Edits to a minibinder against a bacterial methylated-DNA--protein-cysteine methyltransferase

Target sequence: MIAMATDEAICVLDFLDQTTWYRDQAEVLLRLEAKDMEQENALLLELEKQLKEYFAKERKEFTLPITLVGTPFQEEVWKVLQTIPYGETRTYKEQAIAVGNPKGVRAVANANSKNRLSIIVPCHRVIGSNGTLIGYAGGLSRKEFLLNLEKSNS

Starting binder, 81 residues: NDDERVVQAVIVPAPRPSRRDEDEVDAELLVLVRNRRGRTRIKSVPIRVPVELGRRVPRRGNVNVDVNPDRPLPTVSKRRI

Structure prediction before any mutation:
């Protein structure tokens, strides 16, 4: 995975082989009016530790400062994602209702596809109304893996 | 549009794979613009770049364009984990 942080918050966490990770980084850097540098950061070290614990089924919640970097609508959608508990799922329709845009299923799905913080902002926990996975920026096999991991530890 | 200034730009891979020719590949230029009221938005401009630069983009993810060399940008730490 690749991650980015300011001195104060995690702002990017993506899978290396997802087709959108270049664009996620670029859009975050543009909105922050910043450039990236390959370097150590205390938040990135703690993120790596917490991710190892999550995949070992030893952690269900992350205790890292994060910043959501997107349009106002995207940030609103991503905040609602954070309310979905570990091991639970919601439908895209339920997500759209929770955002206050009950007819905006496509808009919500599009905002989910631009999530900057994989796993921590749990867009993998949103599924189709018939239980189908529909889409995931990290690929449907990863979405299925994450859902099964969380279900087995619930 | 005419009242917007370029603040920063980044080159990213094109959203659709294309067959590259011998010298150039498709890419996108993402441009942060600011209007006179200080509001910002991101524009996307299709471009073609030298194939040498196109090889570097997949390895680093993006390439910053130095819009204002006299004003260094703050940094965001990036790490593979």
């Amino acid at each position: 995975m690749i991650a980015m942080a300011t001195d104060e918050a995690i702002c990017v966490l993506d899978f290396l082989d997802q087709t959108t990770w270049y664009r996620d980084q670029a859009e975050v850097l543009l909105r922050l009016e910043a450039k990236d540098m390959e370097q150590e950061n205390a938040l990135l070290l703690e993120l790596e530790k917490q991710l190892k614990e999550y995949f070992a089924k030893e952690r269900k919640e992350f205790t890292l400062p994060i910043t959501l970097v997107g349009t106002p609508f995207q940030e609103e959608v991503w905040k609602v994602l954070q309310t979905i508990p570990y091991g639970e799922t919601r439908t895209y329709k339920e997500q759209a209702i929770a955002v206050g845009n009950p007819k905006g299923v496509r808009a919500v799905a599009n905002a989910n596809s631009k999530n900057r913080l994989s796993i921590i902002v749990p867009c993998h926990r949103v599924i189709g109304s018939n239980g189908t996975l529909i889409g995931y920026a990290g690929g449907l096999s990863r979405k299925e893996f994450l859902l099964n991991l969380e279900k087995s530890n619930s | 549009n005419d009242d917007e200034r370029v603040v920063q730009a980044v080159i990213v891979p094109a959203p659709r794979p294309s067959r590259r020719d011998e010298d150039e590949v498709d890419a996108e230029l993402l441009v942060l613009v600011r209007n006179r009221r200080g509001r910002t938005r991101i524009k996307s401009v299709p471009i073609r770049v030298p194939v040498e630069l196109g090889r570097r983009v997949p390895r680093r993810g993006n390439v910053n364009v130095d819009v204002n060399p006299d004003r260094p940008l703050p940094t965001v730490s990036k790490r593979r984990i």

The starting binder met the target in two areas. Its last strand, ending at Ile81, paired through backbone hydrogen bonds with the target's Met1–Ala5 and Lys35–Gln39 segments. Its first three strands covered the target helix running from Tyr22 to Arg31, along with nearby Glu33. All structures and binding outcomes here were computed, and none was measured. Each design was compared with the parent sequence, meaning the best one up to that point.

Design 1. In Asp66→Asn/Val76→Ile, binder Asp66 had no lasting target contact, while Val76 lay against target Met4, Ala5 and Leu29. The predicted effect on binding was favorable, and this became the parent sequence. Ile76 kept its backbone bonds to target Lys35 and Met37 and traded Ala5 for Thr6 and Asp36, and binder Asn62 gained a hydrogen bond to target Asp36. Asn66 made no steady contact, but neither edit could be credited alone.

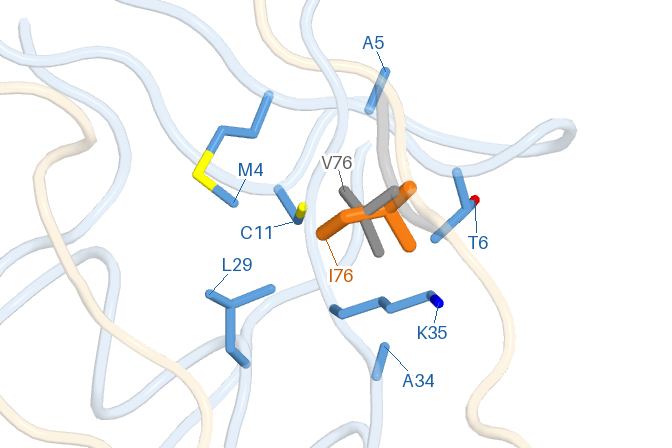
Val76→Ile near target Met4, Thr6 and Leu29, with the old side chain gray, the new one orange and target residues blue. These views use one predicted model apiece and draw its polar contacts as dashes; the text goes by what most predictions agree on, which may be fewer bonds.

Design 2. Val7→Ile/Leu73→Lys changed binder residues that touched target Glu33 and target Ala34 and Lys35, respectively. Computationally, this binder bound less well than the parent sequence. Ile7 still reached Glu33, but Lys73 lost Lys35. Placing a positive charge near that lysine may have hurt, although the edits were not separated.

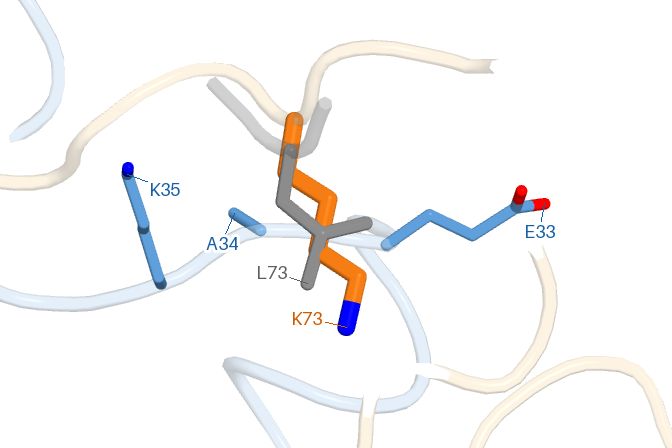
Leu73→Lys beside target Glu33, Ala34 and Lys35.

Design 3. Val7→Met altered the binder's contact with target Glu33 on its own. The modeled interface was plausibly less stable. Met7 only grazed Glu33, and the bond from binder Asn62 to target Asp36 disappeared. Flexible methionine may have supported the strand less well than β-branched valine.

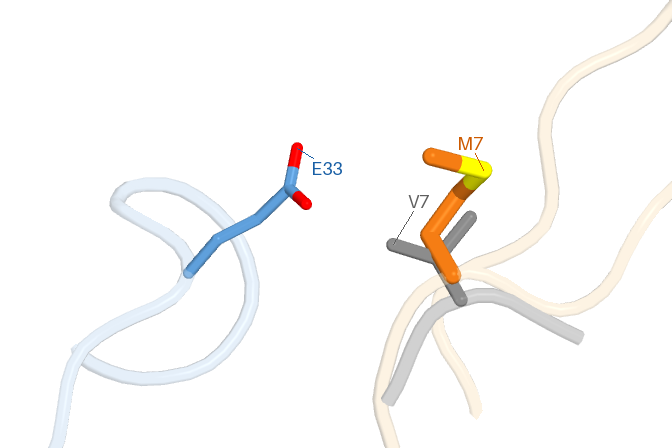
Val7→Met beside target Glu33.

Design 4. In Val57→Ala/Arg79→Lys, binder Val57 had only brushed target Tyr22, whereas Arg79 touched target Leu44 and formed a salt bridge with Glu48. The pair was predicted to disfavor binding. Lys79 kept that bridge and added one to Glu40 but lost Leu44, and binder Asn62 lost its Asp36 bond. Arginine's longer reach may have mattered, or the smaller Ala57 may have loosened the binder's fold.

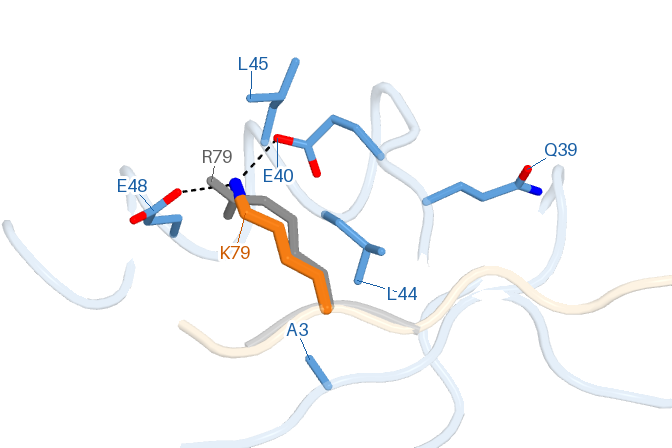
Arg79→Lys among target Glu40, Leu44 and Glu48.

Design 5. Leu30→Phe replaced a binder side chain that rested on target Arg23. The model indicated that it likely favored complex formation, and it was carried forward. Phe30 spanned target Arg23, Ala26 and Glu27. The broad ring probably covered the helix surface better, outweighing the loss of binder Glu28's salt bridge to Arg23 and binder Val7's contact with Glu33.

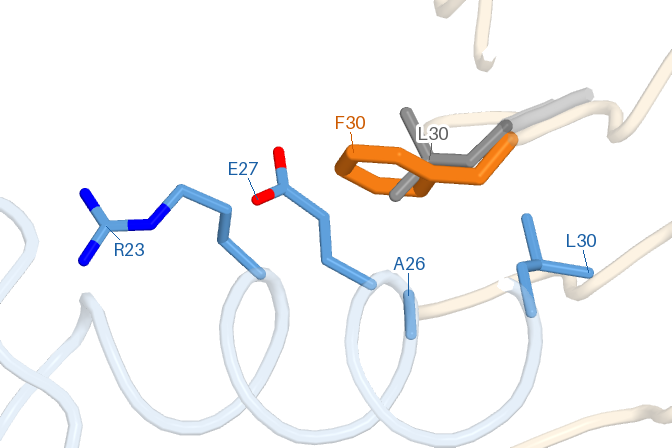
Binder Leu30→Phe against target Arg23, Ala26 and Glu27.

Design 6. Ala9→Lys/Phe30→Tyr changed that ring and a binder alanine at the fringe of target Leu30. The variant was predicted to bind much worse. Tyr30 touched the same residues as phenylalanine, and Lys9 stayed marginal, so their contacts did not explain the drop. A poorly accommodated hydroxyl or charge was possible.

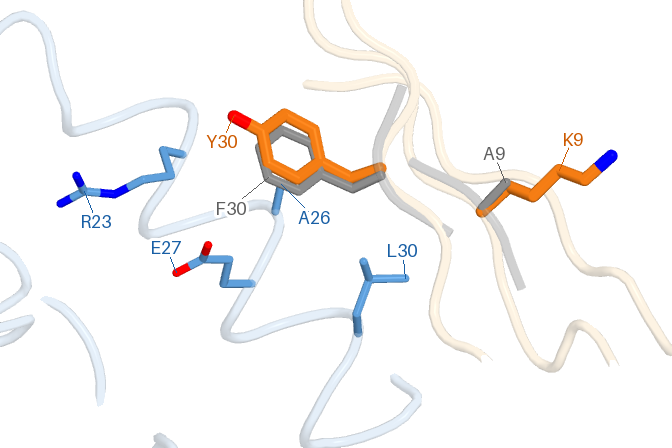
Binder Phe30→Tyr/Ala9→Lys near target Arg23, Ala26, Glu27 and Leu30.

Design 7. Val45→Arg/Pro58→Ala involved binder residues with no sustained target contact. The computed call was favorable, and both edits entered the parent sequence. Neither new residue engaged the target, though binder Lys78 gained a hydrogen bond to target Gln25. The benefit was presumably indirect, perhaps because removing proline eased the binder's helix.

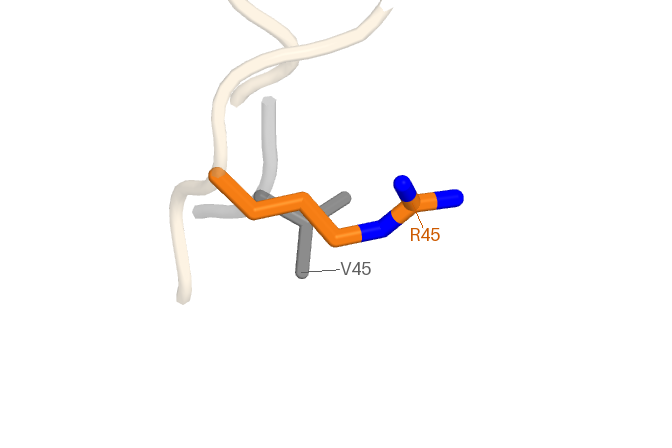
Val45→Arg, with no target residue close enough to be drawn.

Design 8. Asn64→Arg/Ile76→Val replaced a binder asparagine bonded to the backbone of target Ala34 and the isoleucine lying against target Met4, Thr6, Leu29 and Asp36. In the model, this binder compared unfavorably with the parent sequence. Arg64 leaned on target Lys35 instead, and binder Gln8 also lost its bond to Ala34. Val76 resumed its original contacts. The lost backbone bonds were a plausible cause.

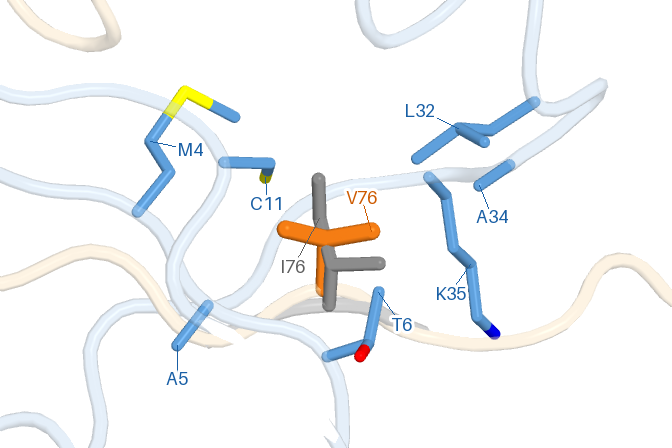
Ile76→Val near target Met4, Ala5, Thr6 and Lys35.

Design 9. Asn62→Asp changed a binder loop residue that hydrogen-bonded to target Gln25 and Asp36. The resulting interface was predicted to be less stable. Asp62 kept the Gln25 bond but set a negative charge beside Asp36. Exchanging a hydrogen-bond donor for a repelling carboxylate probably explained the loss.

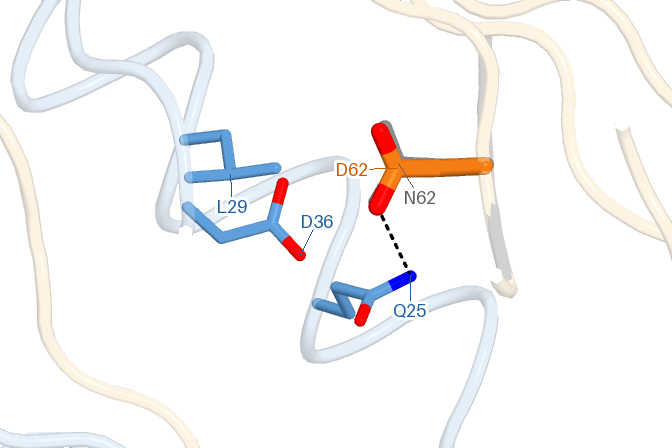
Asn62→Asp near target Gln25, Leu29 and Asp36.

Design 10. Ile76→Val alone shortened the binder side chain touching target Met4, Thr6, Leu29 and Asp36. Its predicted influence on binding was neutral, and the parent sequence kept isoleucine. Val76 retained Met4, Leu29 and the backbone pairing, so either branched residue apparently sufficed. This pointed to Asn64→Arg as the liability in design 8 and cautioned against crediting isoleucine for design 1.

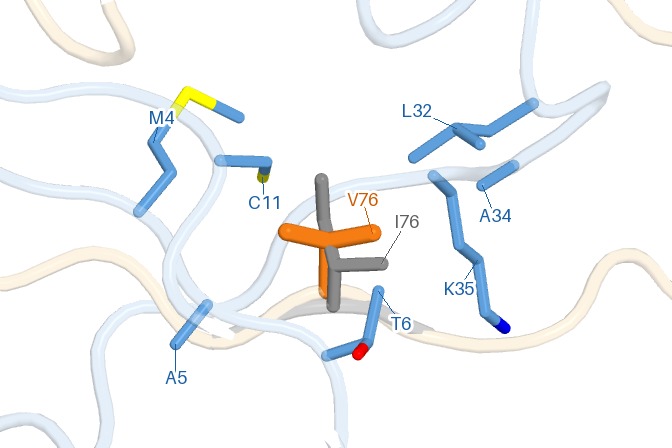
Ile76→Val beside target Met4, Ala5 and Thr6.

Design 11. Phe30→Ile/Leu32→Ala replaced the binder's ring over target Arg23, Ala26 and Glu27, and its leucine against target Leu30 and Glu33. The calculation suggested that this strongly disfavored complex formation. Both smaller side chains touched only target Leu30. Binder Glu28 regained its salt bridge to Arg23, but that apparently could not replace the lost coverage of the helix.

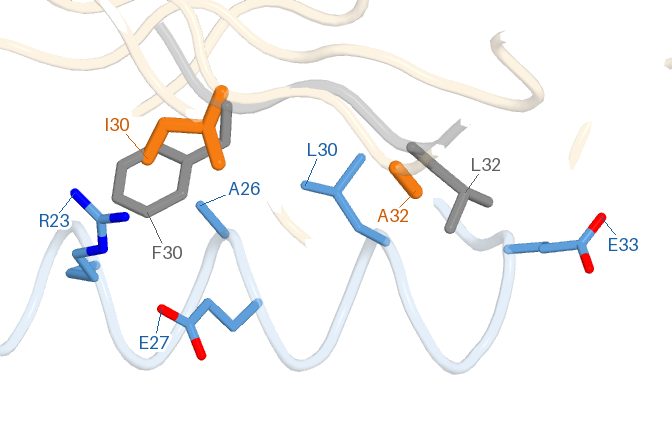
Binder Phe30→Ile/Leu32→Ala facing target Arg23, Ala26, Glu27, Leu30 and Glu33.

Design 12. In Gly61→Val/Lys78→Ile, binder Gly61 had bonded through its backbone to target Gln25. Lys78 had lain along target Ile2, Met4 and Trp21, bonding to Gln25 and forming a salt bridge with Asp36. Predicted binding was far worse. Ile78 kept the hydrophobic contacts but lost both polar links and a backbone bond to target Gln39, while Val61 disengaged. Either the missing charge or a loop strained by valine could have been responsible.

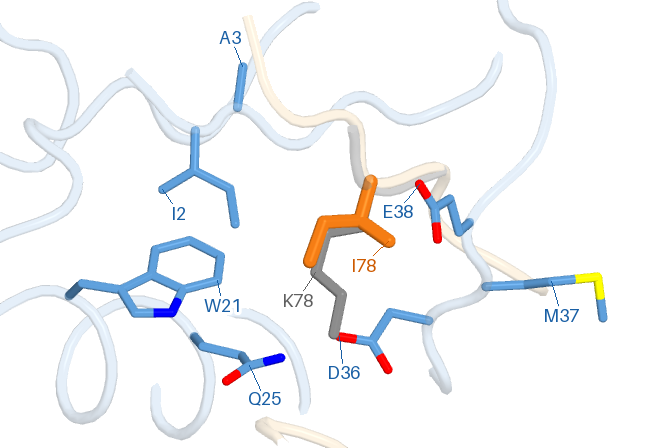
Lys78→Ile among target Ile2, Trp21, Gln25 and Asp36.

Design 13. Val10→Gln/Pro74→Tyr changed a binder valine on target Ala26 and Leu30, and a proline that touched target Ala34 and paired with the Lys35 backbone. The computed call was strongly unfavorable. Gln10 added target Leu29, and Tyr74 reached Thr6, Asp7 and Glu33, but binder Asn64 lost its Ala34 bond. A polar amide on a hydrophobic patch, or the loss of proline's rigidity, may have outweighed the added contacts.

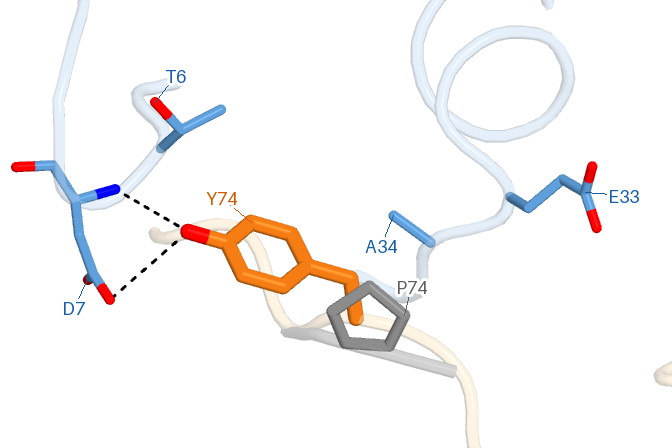
Pro74→Tyr near target Thr6, Asp7, Glu33 and Ala34.

Design 14. In Gln8→Asn/Arg71→Asp, binder Gln8 had touched target Leu30 and bonded to the Ala34 backbone, and Arg71 had formed a salt bridge with target Glu33. This binder was modeled as binding less well than the parent sequence. The shorter Asn8 bonded to the Leu30 backbone instead, Asp71 disengaged, and binder Asn64 also let go of Ala34. Both edits plausibly weakened the hold on this target loop.

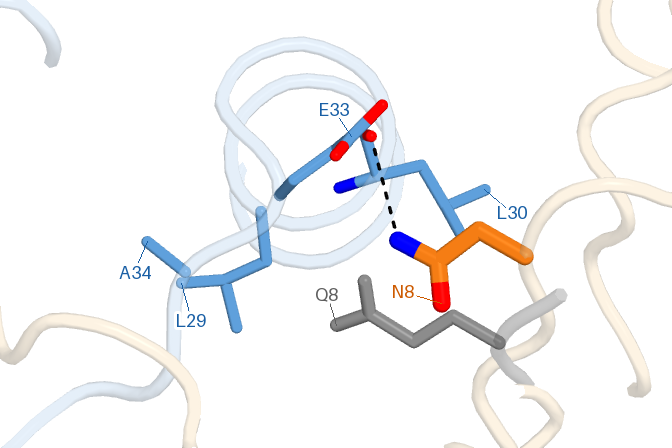
Gln8→Asn near target Leu30, Glu33 and Ala34.

Design 15. Arg5→Glu/Lys78→Arg changed a binder residue with no steady contact and the lysine linked to target Gln25 and Asp36. The predicted interface was about as stable as before, and the parent sequence was retained. Glu5 stayed off the target. Arg78 kept the Asp36 salt bridge and hydrophobic contacts, while binder positions 61, 62 and 78 all lost their Gln25 bonds. The charge pairing therefore seemed more important than those bonds.

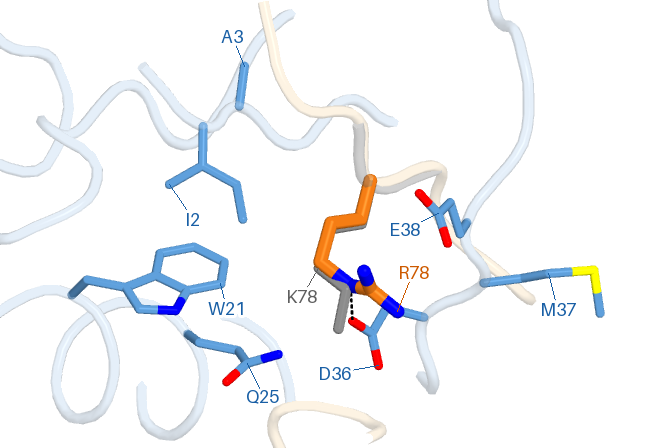
Lys78→Arg among target Ile2, Trp21, Asp36 and Glu38.

Design 16. Val12→Met/Pro74→Ile replaced binder residues touching target Tyr22 and Ala34, respectively. The variant was expected to bind much worse. Met12 extended to target Gln25 and Ala26, and Ile74 added a backbone bond to Glu33, but binder Pro13 lost Tyr22 and Gln8 lost its Ala34 bond. Methionine may have crowded the helix, or proline may have been needed to shape the loop.

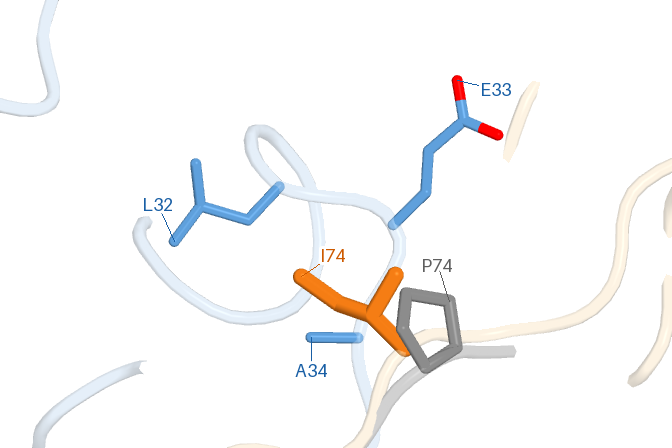
Pro74→Ile beside target Leu32, Glu33 and Ala34.

Design 7 was the best overall, carrying Leu30→Phe/Val45→Arg/Pro58→Ala/Asp66→Asn/Val76→Ile. It was predicted to bind far better than the starting binder, with a confidently modeled interface.

Final sequence: NDDERVVQAVIVPAPRPSRRDEDEVDAELFVLVRNRRGRTRIKSRPIRVPVELGRRVARRGNVNVNVNPDRPLPTISKRRI

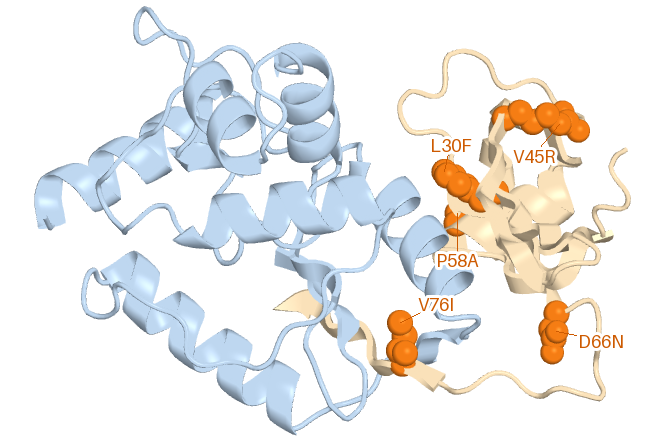
The final complex, with the target pale blue, the binder pale orange and side chains that differ from the start shown as orange spheres.

The predictions favored a binder whose last strand stayed paired with the target backbone, with valine or isoleucine at position 76 against target Met4 and Leu29. They favored a long cation at binder position 78 for target Asp36, and arginine at 79 for target Leu44 and Glu48. Over the target helix, the clearest preference was phenylalanine at binder position 30, alongside hydrophobic Val10, Val12 and Leu32. Around target Glu33–Asp36, they favored keeping binder Gln8, Asn62 and Asn64 as hydrogen-bond donors, Arg71 as a counter-charge, and Leu73 and Pro74 in the loop.

The predictions argued against an acid beside target Asp36 and against methionine at binder position 7. Less certainly, because those edits came in pairs, they argued against shrinking the side chains over the helix, removing the charge at 78, or replacing Gly61 or Pro74, even where the replacement added contacts.